Shaping a nanobody against a ParE-like toxin domain

How does a protein grip a surface that is both greasy and positively charged? Our target, a ParE-like toxin domain-containing protein from Enterobacterales, presents a helix where leucines and a methionine lie among arginines, next to a loop and short stretches of strand. A binder must cover nonpolar side chains there without stripping water from charges that have no other partner.

The target sequence is: MKPRIPVDIRRRAKMLIRLWRSGAIYAKRTYRRKYLSIPVNRRWRALSKDNGRHWDVMSHATYDNEI

Our starting binder is a nanobody of 126 residues: QVQLQESGGGLVQAGGSLRLSCAASGRISSIVGMGWYRQAPGKEREFVATIYGGDYTYYADSVKGRFTISRDNAKNTVYLQMNSLKPEDTAVYYCAALERLSVEEIMSGYGRGIYWGQGTQVTVSS

This is the structural model for those sequences.
């Protein structure tokens, strides 16, 4: 994993994913491919293409290309 | 039905501190988190902080490092310790009890599973 994702963003994403696994929050489904999505902030998103088994944190621009 | 009782608001000088409390009662079995929102005159209500089971916390950027949310599970009570207060923190602060919601619903404060307290005024003078 390359260290281009800010440490604070990485930590926040891990916390949100854990909240999702515990049932405390919902993740949204993307329109076309039905991937799970959790916004980390305005610029960063967490995306799972396999119903929450694996999650990737990515920039808003990369996310738009993936969904 | 969830009932929320807030306390601890008041007038404080800039640089000062206040501690808000909010006790939840009633039908709380579906509540998975609690939080604080605020609304300044002429502005929309904005997210401040949430706390979930396991003491997982989440803060708005504008208050991170100055505000601390905590809870006492035995009392079903959440606290907001507000330090280094600025005039910009002046608002009515609302306690919220949260059912399972999306991050977007939590941040916006527009979700069906959000239950609101009556609000407590915080005024920070310069």
């Amino acid at each position: 994993m390359k260290p281009r994702i800010p440490v604070d963003i990485r930590r926040r994403a891990k916390m949100l994913i854990r909240l999702w696994r515990s049932g405390a929050i919902y993740a949204k489904r993307t329109y076309r491919r039905k991937y799970l999505s959790i916004p980390v902030n305005r610029r960063w998103r967490a995306l799972s293409k396999d119903n929450g088994r694996h999650w990737d944190v990515m920039s808003h621009a990369t996310y738009d290309n993936e969904i | 039905q969830v009932q929320l009782q807030e306390s601890g608001g008041g007038l404080v000088q800039a640089g000062g501190s206040l501690r808000l409390s909010c006790a939840a009662s009633g039908r709380i079995s579906s509540i998975v988190g609690m939080g604080w929102y605020r609304q300044a005159p002429g502005k929309e209500r904005e997210f401040v902080a949430t706390i979930y089971g396991g003491d997982y916390t989440y803060y708005a950027d504008s208050v991170k490092g100055r505000f601390t949310i905590s809870r006492d599970n035995a009392k079903n009570t959440v606290y907001l310790q507000m330090n280094s207060l600025k005039p910009e923190d002046t608002a009515v602060y609302y306690c919220a009890a949260l059912e399972r919601l999306s991050v977007e619903e939590i941040m916006s404060g527009y979700g069906r599973g959000i239950y609101w307290g009556q609000g407590t005024q915080v005024t920070v003078s310069s």

Nothing here rests on measurement; the structures and outcomes are all computed. Residues are numbered sequentially along each chain, not by an antibody scheme. Every mutation is in the binder, and each trial is compared with the incumbent, the best design so far.

Are R100→K and S102→T, both in CDR3, tolerated without loss of predicted affinity? Yes, it even improves, and this variant becomes the incumbent. R100 hydrogen-bonds to the backbone of target G23 and I25. Lysine gives up those bonds and a contact with target A24, but still lies against target G23, I25 and Y26. Threonine, a methyl group larger than serine, settles against target K28, which S102 only grazes. That packing may outweigh the lost bonds, though the two effects cannot be separated.

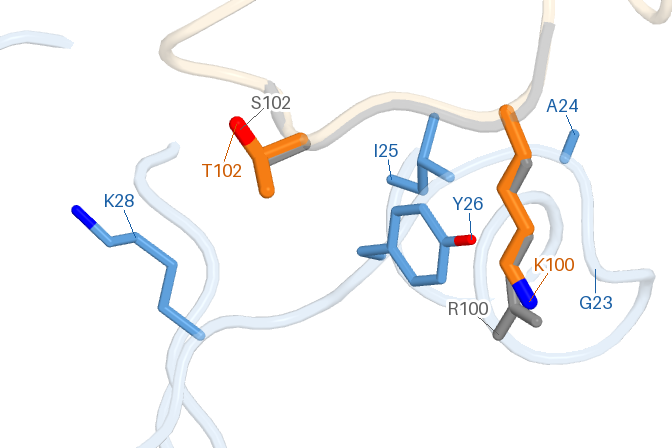
R100→K and S102→T beside target G23, A24, I25, Y26 and K28, with old side chains gray, new ones orange and target residues blue. Throughout, dashed lines are the polar contacts of just the one model drawn; the description keeps to bonds found in a majority of the models.

Do Y52→F and Y56→D, in CDR2, tend to improve or spoil modelled binding? They improve it, and both are carried forward. Without its hydroxyl, the ring at 52 keeps target L19 and A24 and adds I25. Aspartate at 56 lets go of target M15, stays against L19, and forms a salt bridge with R18. Plausibly the plain ring suits its nonpolar neighbours and the acid suits the basic helix, but either could account for the gain.

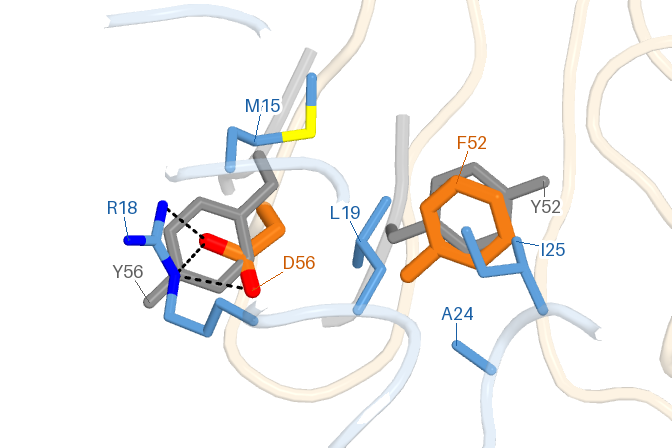
Y52→F and Y56→D with target M15, R18, L19, A24 and I25.

Would you expect F52→W with V103→Y to keep, gain or lose binding? The prediction is a large loss, so the incumbent stays. Tryptophan touches target S22 and A24, leaving L19 and I25. In CDR3, valine rests on P39 of a target strand, whereas tyrosine scarcely reaches target P39 or K28. The whole nanobody sits differently, which suggests that one or both larger rings fit the earlier arrangement poorly.

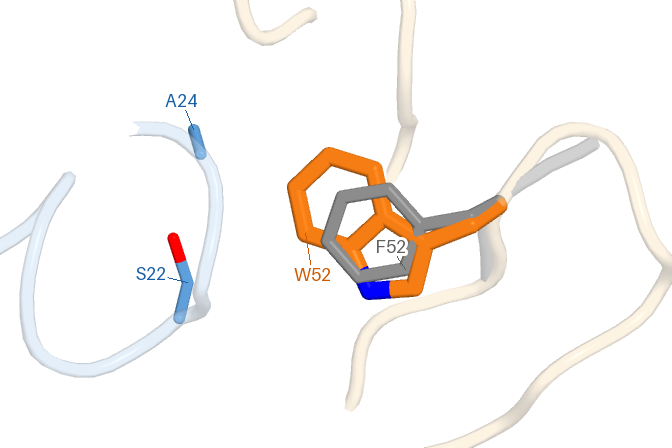
F52→W near target S22 and A24, with the old binder laid onto the new pose.

What binding outcome should we expect from D56→E with L101→M? It is likely impaired relative to the incumbent, and neither is kept. Glutamate, one carbon longer, lies against target M15 and L19 but makes no salt bridge with R18 here. Methionine preserves the backbone hydrogen bond between binder position 101 and target Y26. The missing bridge is the visible difference, which does not establish it as the cause.

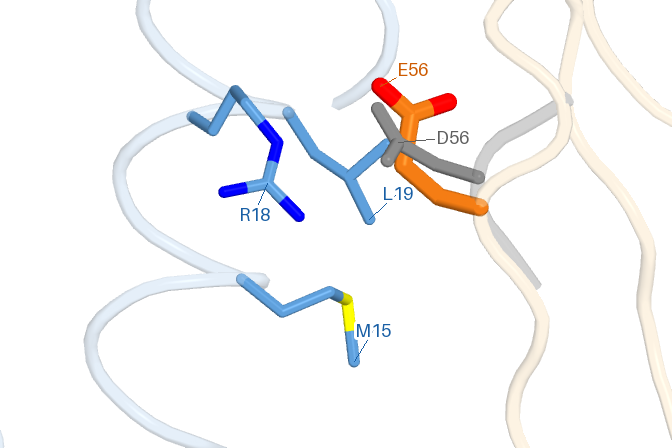
D56→E with target M15, R18 and L19.

Is a variant with Y58→E and Y59→Q, in CDR2, predicted to bind worse? Yes, far worse, and we set it aside. In the incumbent, Y58 leans on R12 and M15 of the target helix, while Y59 only brushes R12. The variant cannot be placed reliably, so there are no new contacts to read. An acid near an arginine may look attractive, but it perhaps cannot replace the broad face of a ring.

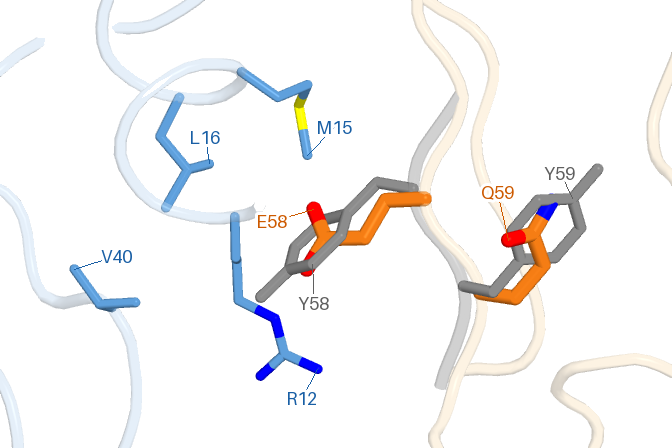
Y58→E and Y59→Q laid onto the earlier design's pose, with target R12, M15, L16 and V40.

Do D56→N and V103→T leave computed binding unchanged? No, it falls sharply, and the incumbent stands. Both mutations nearly preserve shape while altering chemistry. Asparagine still contacts target R18 and L19, with a hydrogen bond replacing the salt bridge. Threonine puts a hydroxyl among target L16, I25, I38 and P39 and hardly touches any of them, while binder T102 and E104 stop packing against target K28. A polar group probably sits badly in that greasy patch, although the lost charge may contribute.

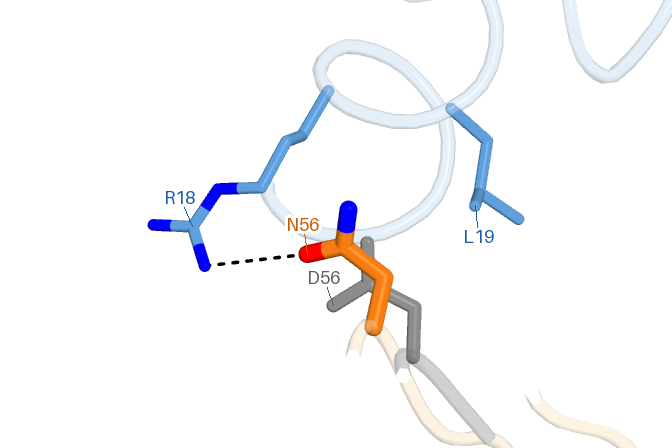
D56→N with target R18 and L19.

Can the binder take D56→E and V103→F without losing predicted affinity? Yes, it is about unchanged, which is not enough to replace the incumbent. This time glutamate does bridge to target R18, as well as touching M15 and L19, so its length alone does not forbid the pairing. Phenylalanine trades target P39 for M15 and L16. Meanwhile binder F52, Y58 and T102 lose their contacts with target I25, R12 and K28, respectively. Gains and losses may roughly cancel.

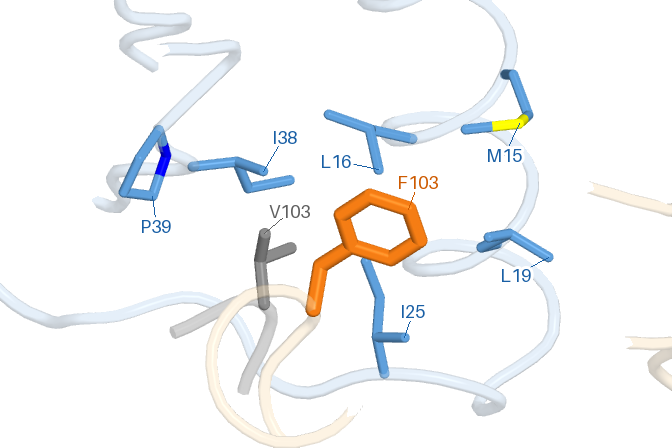
V103→F among target M15, L16, L19, I25, I38 and P39.

Are L101→W and I106→M, both in CDR3, likely to help or spoil binding? They are predicted to spoil it badly, and both are dropped. L101 bonds to target Y26 backbone to backbone, and I106 only skims target I25. No trustworthy complex emerges for the variant, and the old contacts do not explain why. Possibly these side chains help set the shape of the binder's loop.

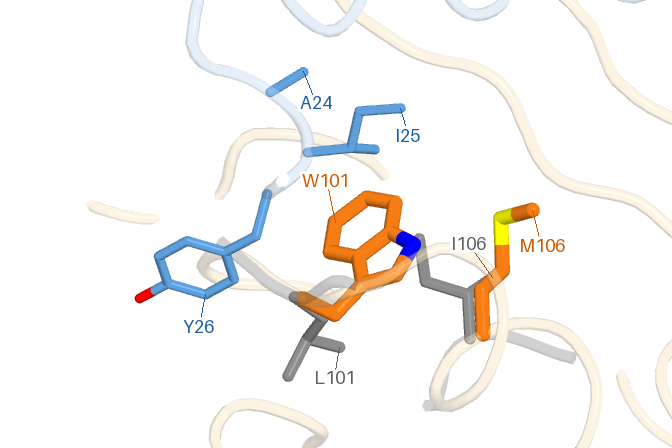
L101→W and I106→M with target A24, I25 and Y26.

Should F52→Y, K100→L and T102→A together keep, gain or lose binding? They are expected to lose a great deal, so we keep the incumbent. The mutations return a hydroxyl to the ring beside target L19, remove a charge beside the target loop, and shorten the side chain that meets target K28. Where this variant would sit is uncertain. Since the starting design docks with Y52, that tyrosine alone seems an unlikely explanation.

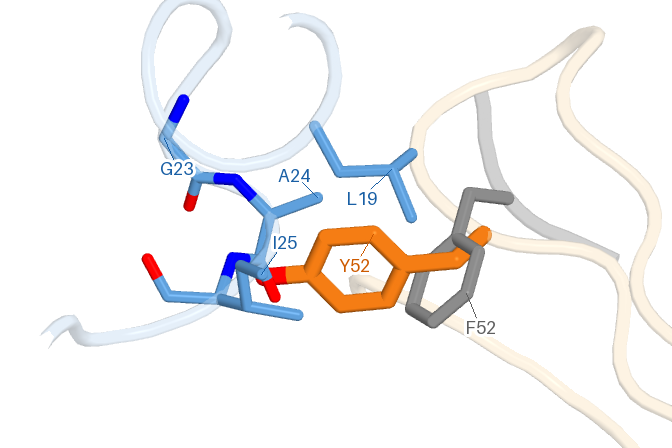
F52→Y laid onto the earlier design's pose, with target L19, G23, A24 and I25.

How should F52→R with K100→V compare with the incumbent? Predicted binding is severely impaired, and neither mutation survives. F52 covers target L19, A24 and I25, and K100 stretches along target G23, I25 and Y26. With no dependable model of the new complex, we can only infer that arginine brings an unwelcome charge to a nonpolar spot on a basic protein, or that valine is too short to follow the loop.

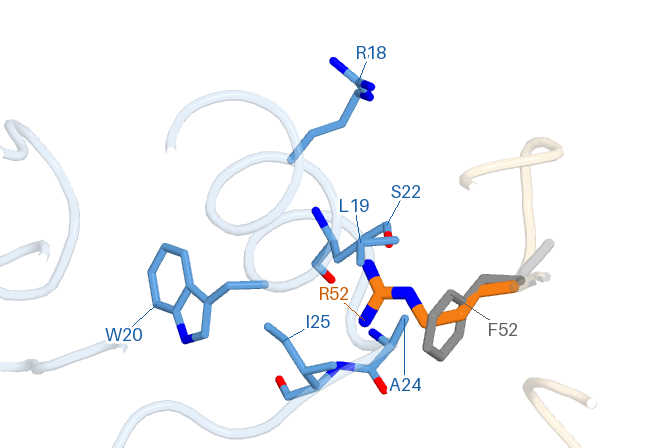
F52→R laid onto the earlier design's pose, with target R18, L19, W20, S22, A24 and I25.

Are D56→Q, T102→Y and V103→I going to make modelled binding worse? No, better, and all three enter the incumbent. Tyrosine spans target Y26, A27 and K28, where threonine meets only K28. Isoleucine keeps target P39 and reaches L16 too. Glutamine retains target L19 without the salt bridge to R18, so that bridge is dispensable here.

There are apparent costs: binder V32, F52 and E104 lose packing against target A24, I25 and K28, respectively, and binder K64 comes near the like charge of target R11. The wider reach of positions 102 and 103 may more than compensate, though no single mutation can claim the credit.

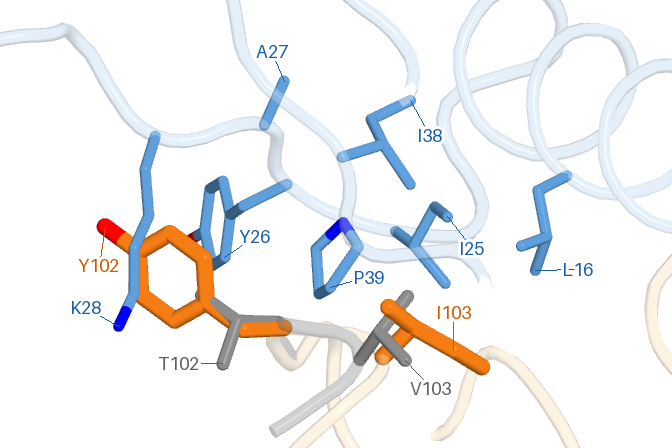
T102→Y and V103→I with target L16, I25, Y26, A27, K28, I38 and P39.

Do Y58→F, Y102→H and I103→L leave predicted binding where it is? No, it goes down, and the incumbent holds. Phenylalanine lies on target M15, L16 and L19 but leaves R12, which also loses its salt bridge to D61 of the binder framework. Histidine misses target A27, and leucine keeps target L16 but not P39. Binder V32 regains target A24, apparently too little to offset these losses.

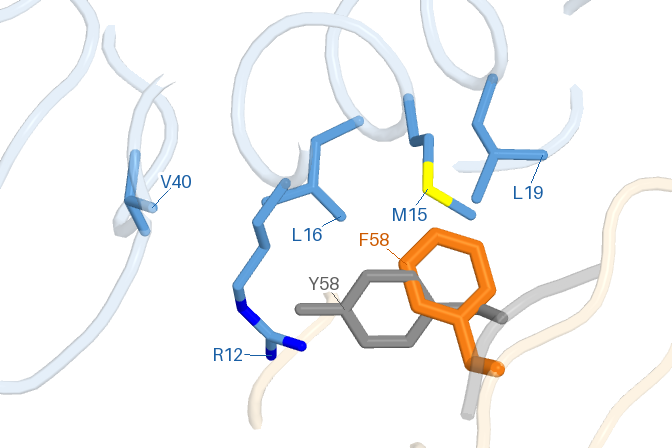
Y58→F with target R12, M15, L16, L19 and V40.

Are L101→R, Y102→F and E104→D tolerated at no cost in computed affinity? No, much of it is lost, and none is retained. The variant has no convincing placement, so we reason from the incumbent, where E104 forms a salt bridge with target K28 and rests on P39. Aspartate may be too short to do both. Arginine adds positive charge at the position that pairs with target Y26, and phenylalanine removes the hydroxyl at 102. Any of these could matter.

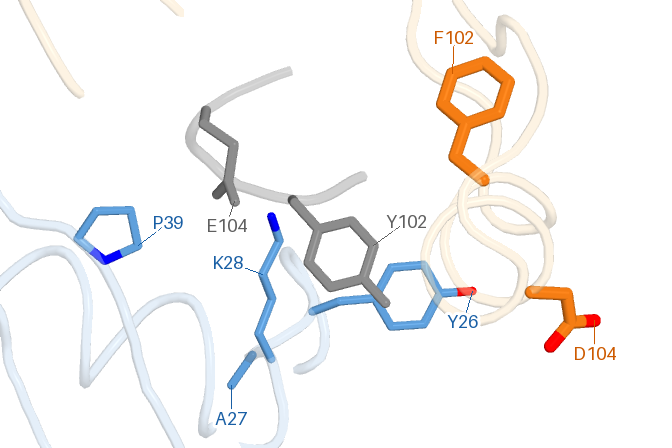
Y102→F and E104→D laid onto the earlier design's pose, with target Y26, A27, K28 and P39.

Do Y58→L, Y102→T and G111→S tend to strengthen or weaken binding? In the prediction they weaken it, leaving the incumbent in place. Leucine touches target M15 instead of R12 and L16, and the bridge from binder D61 to target R12 again disappears, hinting that Y58 helps support it. Threonine gives up target Y26 and A27, keeping only K28, against which binder E104 packs once more. Position 111, in CDR3, has no consistent target contact as either residue.

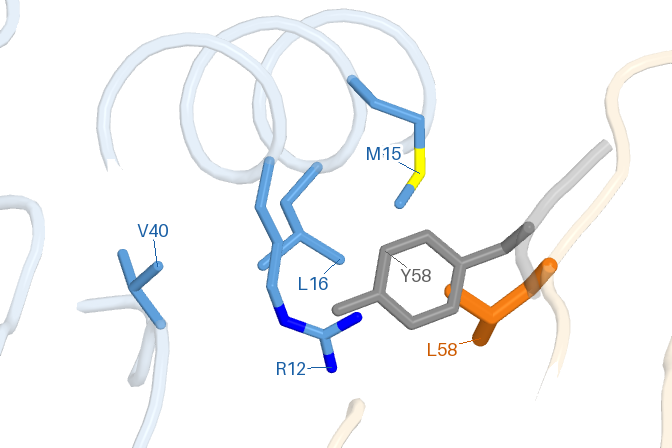
Y58→L with target R12, M15, L16 and V40.

Is a variant with F52→L, L101→Y and Y102→R expected to keep, gain or lose binding? It is likely to lose heavily, and we pass it over. Two rings are removed, one from target L19 and A24 and one from target Y26, A27 and K28, while a ring is added at 101, whose contact is through the backbone. The modelling settles on no clear arrangement. Lost aromatic surface is a plausible cause, as is repulsion between the new arginine and target K28.

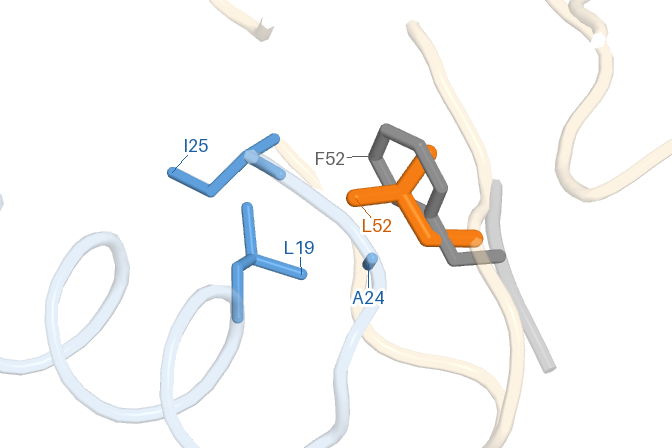
F52→L laid onto the earlier design's pose, with target L19, A24 and I25.

Where do you expect Y102→W with I103→M to stand against the incumbent? Its predicted binding is greatly impaired, and it is not adopted. Tryptophan, although larger, touches target Y26 and K28 without A27. Methionine keeps target L16 but exchanges P39 for I25, and binder Y58 slips off target L16. Shape seems to count for more here than added nonpolar bulk.

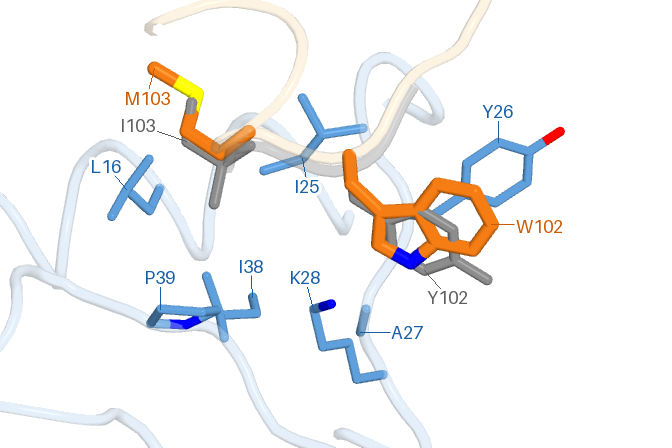
Y102→W and I103→M with target L16, I25, Y26, A27, K28, I38 and P39.

The best design overall carries Y52→F, Y56→Q, R100→K, S102→Y and V103→I. It ranks far above the start in predicted binding, and its interface is modelled with confidence.

Its sequence is: QVQLQESGGGLVQAGGSLRLSCAASGRISSIVGMGWYRQAPGKEREFVATIFGGDQTYYADSVKGRFTISRDNAKNTVYLQMNSLKPEDTAVYYCAALEKLYIEEIMSGYGRGIYWGQGTQVTVSS

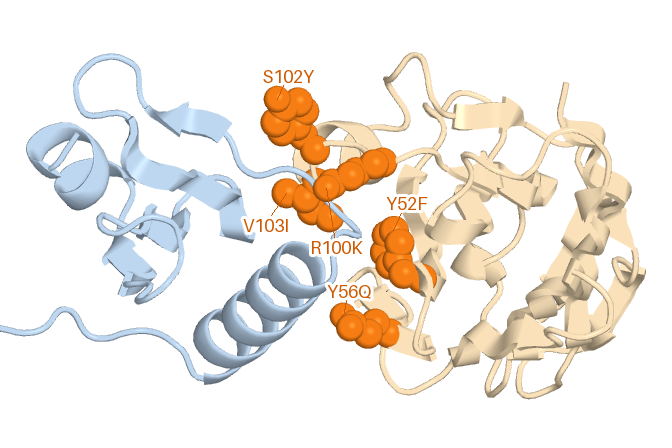
The whole final complex, with the target pale blue, the binder pale orange and side chains that differ from the start as orange spheres.

What, then, does this target want from a binder? Because mutations come in groups, each preference is an inference. Along the target helix, the predictions favor binder F52 over target L19 and A24, and binder Y58 over target R12 and L16, with framework D61 pairing with that same arginine. Position 56 seems more permissive: aspartate and glutamine both appear in improved designs, each touching target L19.

In CDR3, the predictions favor a long, basic side chain at 100 along the target loop, leucine at 101 with its backbone bonded to target Y26, and tyrosine at 102 across target Y26 to K28. They favor a nonpolar, beta-branched residue at 103, with isoleucine reaching both target L16 and P39, and glutamate at 104 to pair with target K28.

They disfavor combinations that replace Y58, put a charge or a larger or smaller side chain at 52, shorten 100, place a bulky or charged residue at 101, or bring a hydroxyl to 103. The pattern they support is closely fitted nonpolar contact, with acids placed where they can reach the target's positive charges.